The target is a peptidoglycan-binding protein, or possibly one domain of it, with this sequence: MAGTAVLLGGALATAPAALAAPAADTCRGVSTVGLYCGYDPGTKWAEQGSKGAHVKEIQALINETTVYRKASGKRLSVDGDFGPATKAAVTWFQWYYIGESASDGIVGPQTWKELRYGKR

Our starting design is a helical minibinder of 68 residues: DTEEVKKLTKAEKQALIKKQQDAFAESLSKGFSSKQFVALQRSVMEEFDKKYGISPKNYQALLDLALQ

Computed backbone of the complex, before any changes:
Amino acid sequence: MAGTAVLLGGALATAPAALAAPAADTCRGVSTVGLYCGYDPGTKWAEQGSKGAHVKEIQALINETTVYRKASGKRLSVDGDFGPATKAAVTWFQWYYIGESASDGIVGPQTWKELRYGKR
Amino acid sequence: DTEEVKKLTKAEKQALIKKQQDAFAESLSKGFSSKQFVALQRSVMEEFDKKYGISPKNYQALLDLALQ
Repeated sequence: MAGTAVLLGGALATAPAALAAPAADTCRGVSTVGLYCGYDPGTKWAEQGSKGAHVKEIQALINETTVYRKASGKRLSVDGDFGPATKAAVTWFQWYYIGESASDGIVGPQTWKELRYGKR
Repeated sequence: DTEEVKKLTKAEKQALIKKQQDAFAESLSKGFSSKQFVALQRSVMEEFDKKYGISPKNYQALLDLALQ
């Protein structure tokens, strides 16, 4: 019963988590993955036009584990669509955390390594 | 190097952050390629160096400090 409030795992309008309130963008360290936001534990190549859970993971990692929001004044939609805004955010991430030569807006092995294991 | 990075006042940090946000918005509104984005970031860095005398090699550390 929801009123057991218990929130038995479920909780309702009053508890933020009750109606499946978003816990999806809680990112944490996982020893076999690195930083992980719950969408995709892999490192699949992503670029403008890519779609899927790996793109959601990239978007969440940028939002939640970097200074992107302060630096840009924006928050990425975690929609799994690698559009122009996601490309700009990835280009910024590469420029800020990796270096100018890596700033191509494409998430390959070097960028995944920094997203997963970069110290920040 | 870190001593040079620590020179900014609060107002100067806010100005740098605003410059970064404006550059990002311009890049999106004009559809900049990644190369154009990097060139704009370099231009902002050079403008800030000229205005405040902060060397380009310390710019990333300066931005990191300003974003705290």

The site is mostly helical. The binder's Phe24 lies among the target's Tyr68, Ser72, Ala88, Ala89 and Trp92, while the binder's fourth helix covers the target's Trp95 and Tyr96. Around these aromatic patches, the target offers polar partners at Lys70, Thr91, Glu100 and Asp104. All the structures and binding effects we discuss come from computer prediction, not from laboratory measurement. Each variant is made from the best design so far, which we call the working design, and substitutions are always in the binder.

We begin in helix 2 with Leu28→Ile, and predicted engagement with the target fades. Leucine rests against the target's Lys74, Ala85 and Ala88, whereas isoleucine keeps only the alanines. The binder's Gln68 also loses its backbone hydrogen bond to the target's Lys70. Branching closer to the backbone may fit this spot less well, so Leu28 stays.

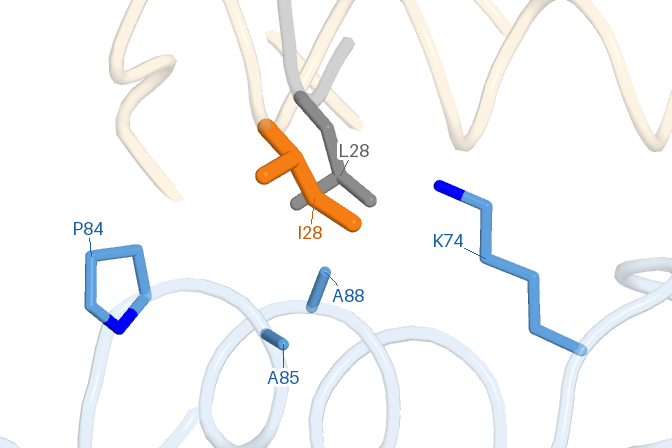
Leu28→Ile beside the target's Lys74, Pro84, Ala85 and Ala88, with the old side chain gray, the new one orange and target residues blue. Here and below, any dashes link polar atoms that lie close in one sampled model; the text goes by what most predictions agree on, which may be fewer bonds.

If the binder acquires Asp64→Lys in helix 4, the complex is expected to be about as stable as before. Hydrogen bonding to the target's Tyr96 gives way to packing against it, perhaps an even trade. We keep Asp64.

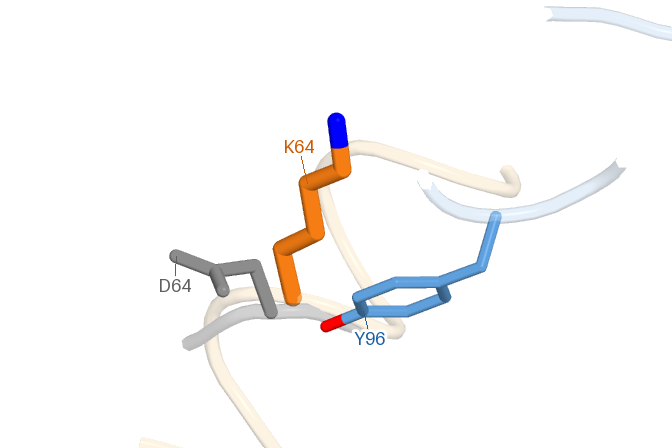
Asp64→Lys next to the target's Tyr96.

With Ser34→Gln, Leu63→Ala and Asp64→Arg applied together, modelled binding is greatly reduced. In the working design, Ser34 of helix 3 hydrogen-bonds to the target's Thr91 and the backbone of Asp104, while Leu63 covers the target's Trp95 and Tyr96, and Asp64 bonds to that tyrosine. The variant cannot be placed reliably on the target, so we have no new contacts to read and cannot blame any one substitution. All three are dropped.

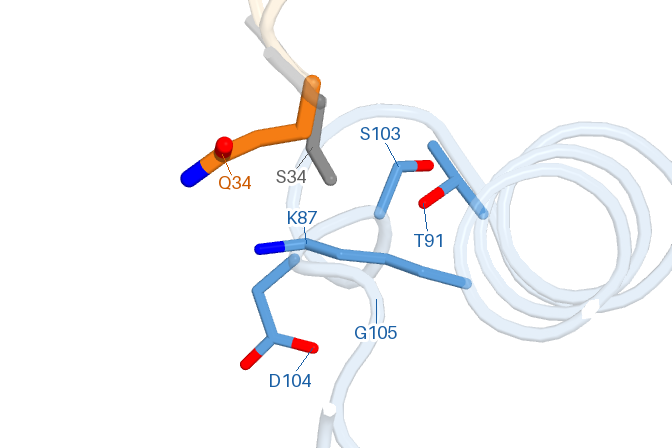
Ser34→Gln with the target's Lys87, Thr91 and loop residues Ser103 to Gly105.

The predicted outcome of Gln21→Val, in helix 2, is a loss of binding. Glutamine hydrogen-bonds to the backbone of the target's Lys70 and lies against Ser72 and Gly73. Valine, short and nonpolar, retains only Ser72. A new hydrogen bond from the binder's Ser34 to the target's Gly105 backbone apparently does not compensate, and Gln21 stays.

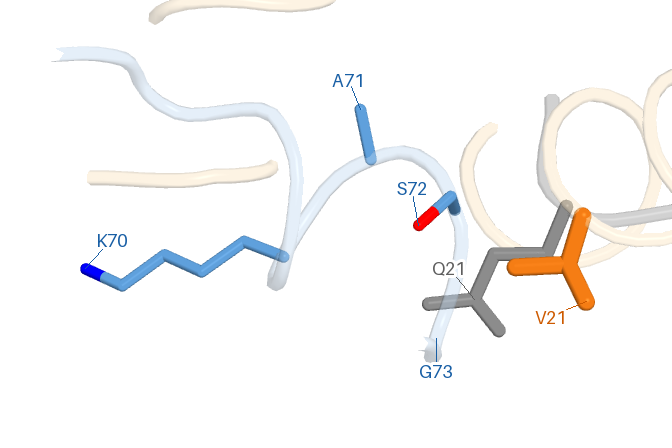
Gln21→Val alongside the target's Lys70, Ala71, Ser72 and Gly73.

According to the prediction, Gln20→Ile, one position earlier, makes the binder no better or worse at holding the target. Glutamine only grazes the target's Ala71 and Trp95, and isoleucine settles onto Ala71. That gain may be offset elsewhere, as the binder's Leu28 leaves the target's Lys74 and its Asp64 loses a backbone hydrogen bond to the target's Tyr96. The working design is unchanged.

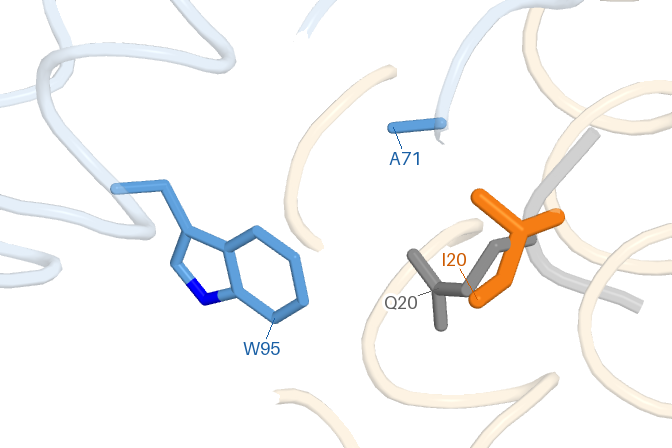
Gln20→Ile near the target's Ala71 and Trp95.

Now take Phe37→Met in helix 3, where computed engagement with the target intensifies. Phenylalanine sits on the target's Thr91 and Trp92, and methionine keeps both while also reaching Ala88. A flexible hydrophobic chain may follow this surface better than a rigid ring. Although the binder's Asp64 gives up its backbone hydrogen bond, Met37 enters the working design.

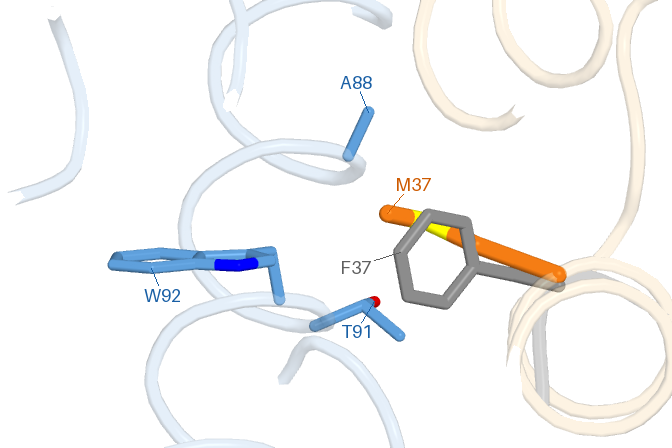
Phe37→Met against the target's Ala88, Thr91 and Trp92.

Suppose the binder acquires Ile17→Arg in helix 2: the complex is predicted to be less stable. Isoleucine brushes the target's Lys70 and Ala71, and arginine brushes only Lys70. Placing a positive charge near a lysine, with little packing in return, could be the cost. We keep isoleucine here.

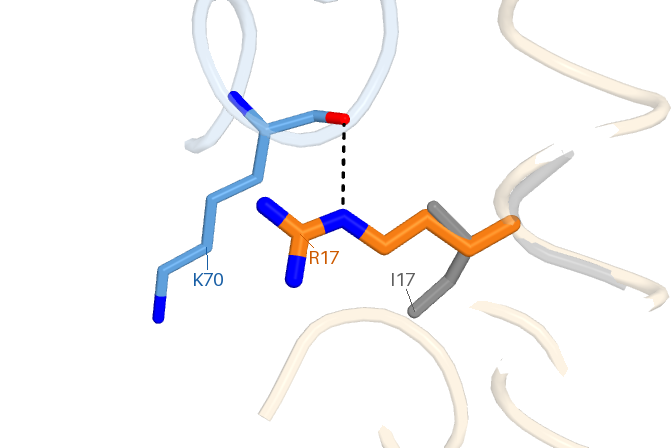
Ile17→Arg near the target's Lys70.

With Ala25→Asp applied in the same helix, predicted binding is maintained. Alanine hardly reaches the target's Lys74, whereas aspartate forms a salt bridge with it. Surface charge pairs often repay little more than the cost of shedding water, which may be the case here. The substitution is not carried forward.

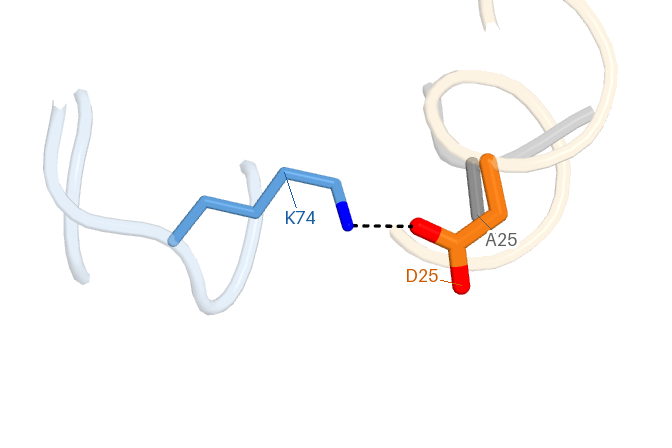
Ala25→Asp beside the target's Lys74.

The computed outcome of combining Ile17→Arg, Gln20→Leu and Leu67→Phe is a gain in binding. At the end of helix 4, Phe67 preserves leucine's contacts with the target's Val67, Lys70 and Ala71, including the backbone hydrogen bond to Lys70. It also reaches the target's Tyr96, which leucine no longer does in the working design. In helix 2, Arg17 now lies against the target's Lys70, while Leu20 only skims its Ala71.

The larger ring is a plausible explanation, especially since Arg17 alone is unfavorable, but no variant isolates it. All three substitutions join the working design.

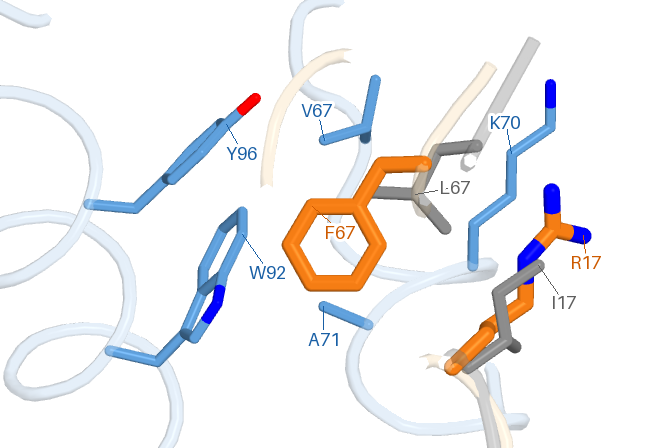
Leu67→Phe and Ile17→Arg with the target's Val67, Lys70, Ala71, Trp92 and Tyr96.

According to the prediction, Gln21→Phe makes the binder far worse at holding the target. The ring contacts the target's Ala71 and Ser72 but cannot supply glutamine's hydrogen bond to the Lys70 backbone, and the binder's Phe24 and Leu28 shift their contacts. Both a small and a large hydrophobic replacement fare poorly, suggesting that the hydrogen bond matters. Gln21 remains.

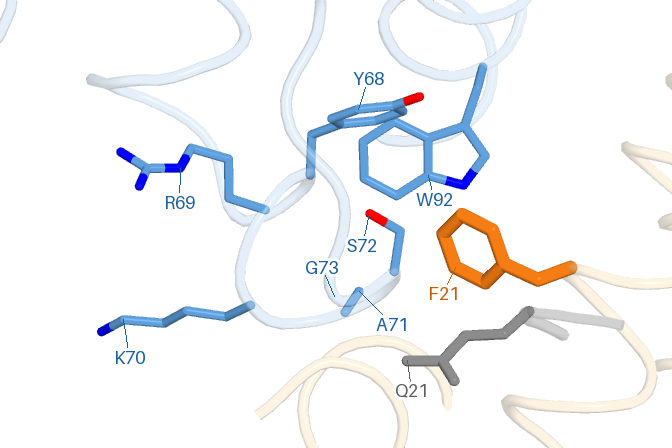
Gln21→Phe beside the target's Tyr68 to Gly73 stretch and Trp92.

For Gln60→Asn in helix 4, modelled engagement fades sharply. Glutamine leans on the target's Tyr96, while asparagine, one methylene shorter, makes no lasting contact. Lost reach may contribute, though it hardly explains so large an effect; asparagine is also less suited to helices. We retain Gln60.

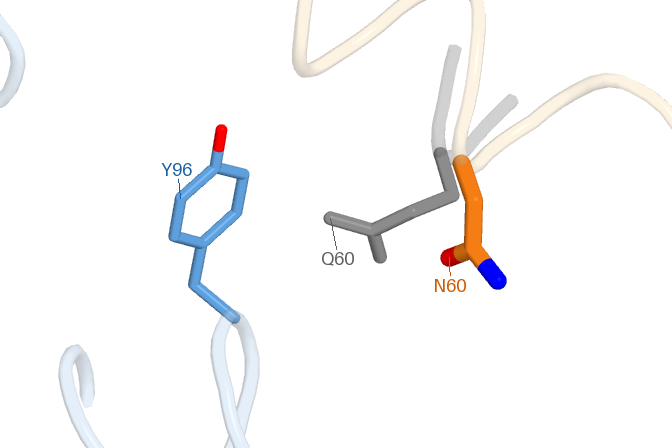
Gln60→Asn near the target's Tyr96.

Give the binder Leu63→Ser, a turn further along, and the complex is expected to be much less stable. Leucine spans the target's Trp95 and Tyr96, but serine touches only Tyr96. A small polar group probably covers these rings poorly, so Leu63 stays.

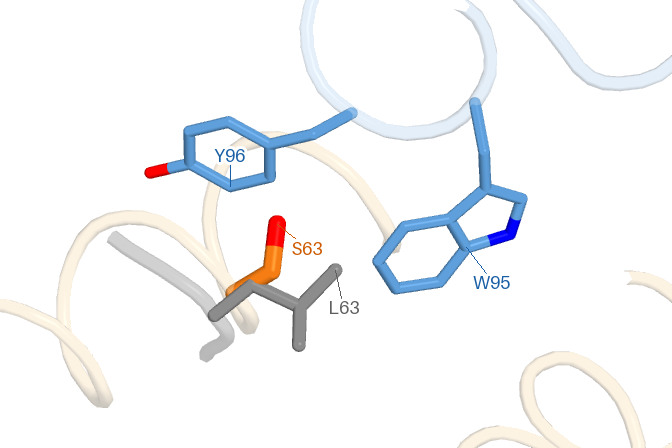
Leu63→Ser against the target's Trp95 and Tyr96.

With Phe24→Lys, Ser34→Thr and Phe67→Tyr applied, predicted binding is greatly reduced. These alter the binder's ring beside the target's Trp92, its hydrogen-bonding residue at the target's Thr91 and its ring beside the target's Tyr96. No trustworthy bound arrangement emerges. Putting a charge in the largely nonpolar pocket around Phe24 is a reasonable suspect, but the effects cannot be separated, and we discard the set.

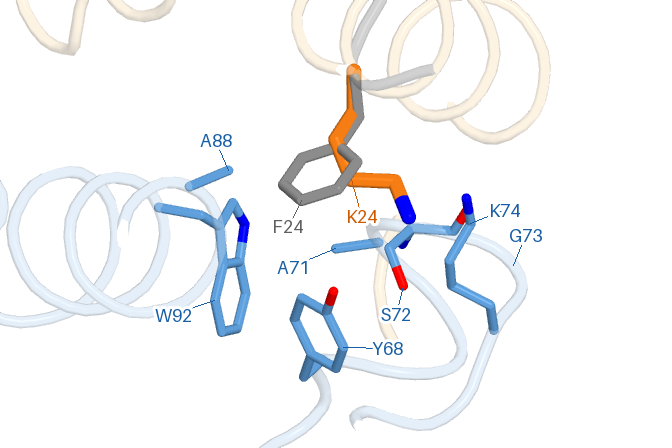
Phe24→Lys, with the variant laid onto the earlier design's pose, among target residues including Tyr68, Ser72, Ala88 and Trp92.

The modelled outcome of Phe24→Glu alone is a large loss of binding. From helix 2, phenylalanine fills the space between the target's Tyr68, Ser72, Ala88, Ala89 and Trp92. With glutamate, the binder's placement becomes uncertain. This time the position is isolated, supporting the idea that the pocket favors hydrophobic bulk over charge. We keep Phe24.

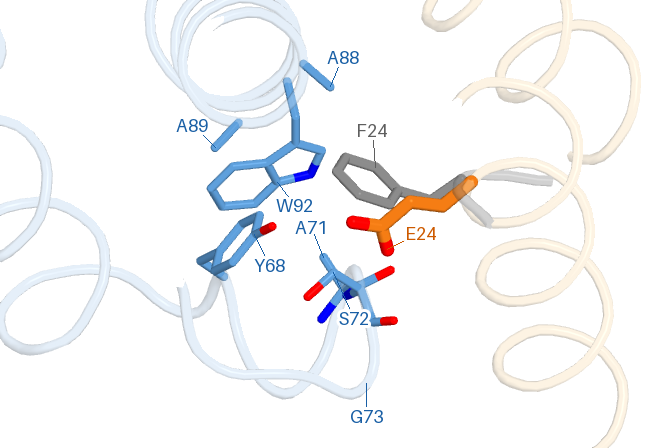
Phe24→Glu, with the variant superimposed on the earlier design's pose, among target residues including Tyr68, Ala88, Ala89 and Trp92.

The prediction for Met37→Leu leaves the binder about equally good at holding the target. Leucine keeps the target's Ala88 but lets go of Thr91 and Trp92. Both aliphatic residues reach Ala88 and the original phenylalanine does not, so that contact may be the useful one. With no clear gain, Met37 stays.

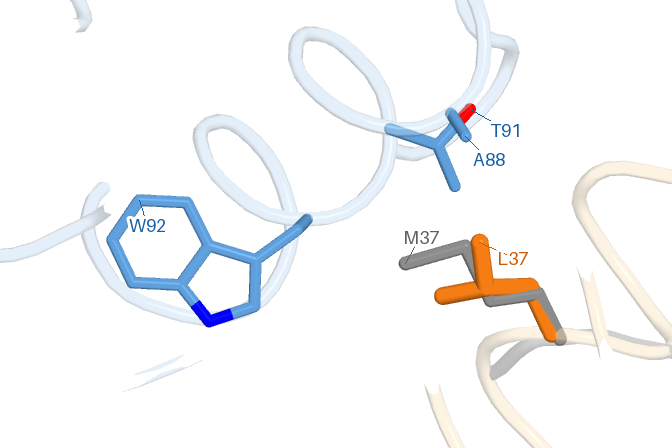
Met37→Leu with the target's Ala88, Thr91 and Trp92.

With Gln68→Asn at the binder's C terminus, engagement is predicted to fade. Gln68 hydrogen-bonds through its backbone to the target's Lys70, whereas asparagine makes only glancing contact with the target's Val67, Lys70 and Tyr96. Because the lost bond involves the main chain, the side chain may act by positioning the tail. Gln68 is retained.

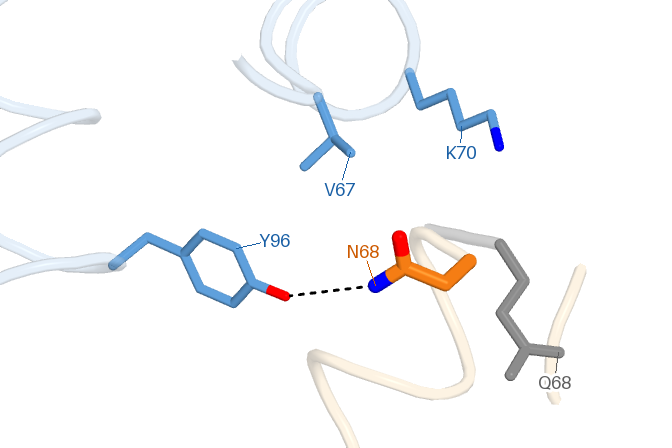
Gln68→Asn near the target's Val67, Lys70 and Tyr96.

If the binder acquires Asp49→Met in helix 3, the complex is computed to be more stable. Neither residue has a persistent contact with the target. Elsewhere, the binder's Gln60 leaves the target's Tyr96, and its Phe67 loses the backbone hydrogen bond to the target's Lys70, so the contacts do not explain the gain. Methionine's greater preference for helices might help the binder hold its shape. Met49 goes into the working design.

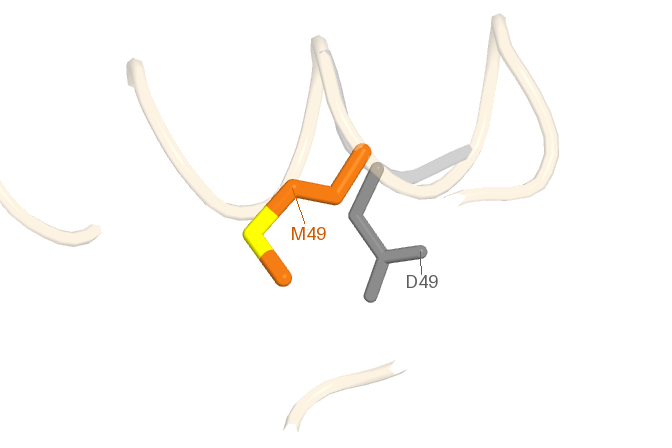
Asp49→Met, with no target residue close enough to be drawn.

With Leu28→Ala, Tyr59→Phe and Leu63→Phe applied, binding is predicted to be reduced. Leu28 by now rests on the target's Pro84 and Ala85, while alanine merely grazes Pro84 and Ala88. In helix 4, Phe59 sits against the target's Trp95, which tyrosine only skims, and Phe63 keeps leucine's partners, Trp95 and Tyr96. Lost packing at position 28 may outweigh any gain, but the causes are entangled. None of the three is kept.

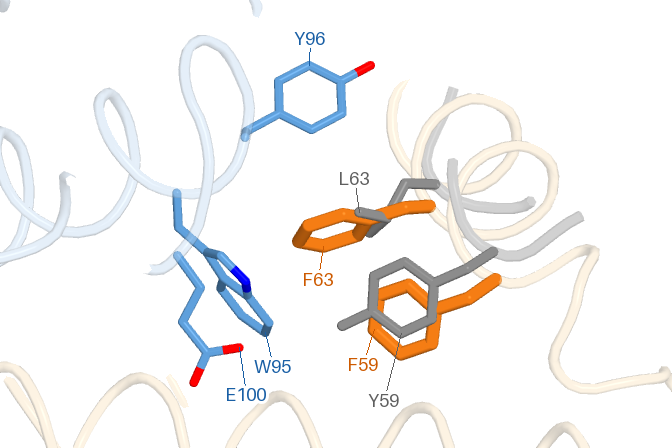
Leu63→Phe and Tyr59→Phe beside the target's Trp95, Tyr96 and Glu100.

The expected outcome of Leu63→Pro is a loss of binding. Proline still meets the target's Trp95 and Tyr96. Hydrogen bonds even appear elsewhere, including one from the binder's Tyr59 to the target's Glu100, although the binder's Arg17 leaves the target's Lys70. Proline lacks a backbone amide hydrogen and may strain helix 4, a cost that contacts alone would not reveal. We keep Leu63.

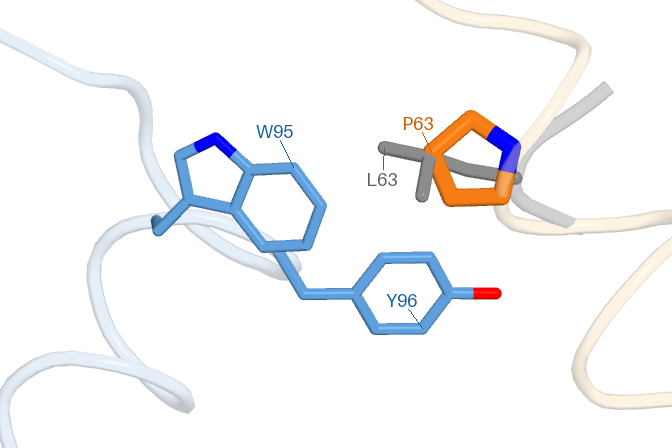
Leu63→Pro against the target's Trp95 and Tyr96.

The best design overall therefore carries Ile17→Arg, Gln20→Leu, Phe37→Met, Asp49→Met and Leu67→Phe. It is predicted to bind far better than the starting design, and its interface is modelled with confidence.

Here is its sequence: DTEEVKKLTKAEKQALRKKLQDAFAESLSKGFSSKQMVALQRSVMEEFMKKYGISPKNYQALLDLAFQ

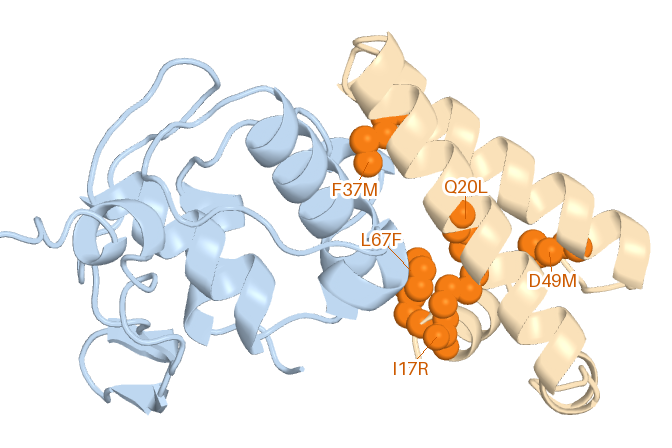
The whole final complex, with the target pale blue, the binder pale orange and the side chains that differ from the start as orange spheres.

So what does this target want from a binder? The predictions favor hydrophobic cover for its aromatic patches: Phe24 in the pocket by the target's Tyr68 and Trp92, and Leu63 across its Trp95 and Tyr96. They favor leucine at binder position 28, and methionine or leucine at 37, reaching the target's Ala88. Phe67 fits beside the target's Tyr96, though its benefit is seen only together with Arg17 and Leu20.

Around that core, the predictions favor keeping the binder's Gln21 and Gln68, both hydrogen-bonded to the target's Lys70, along with Gln60 and Met49, whose value the contacts leave largely unexplained. The best design also keeps Ser34 bonded to the target's Thr91 and Asp104, and Arg42 paired with the target's Glu100, although neither is tested alone.

They argue against charge at binder position 24, nonpolar replacements at 21, and serine or proline at 63. An extra contact at the rim, even a salt bridge, need not improve predicted binding.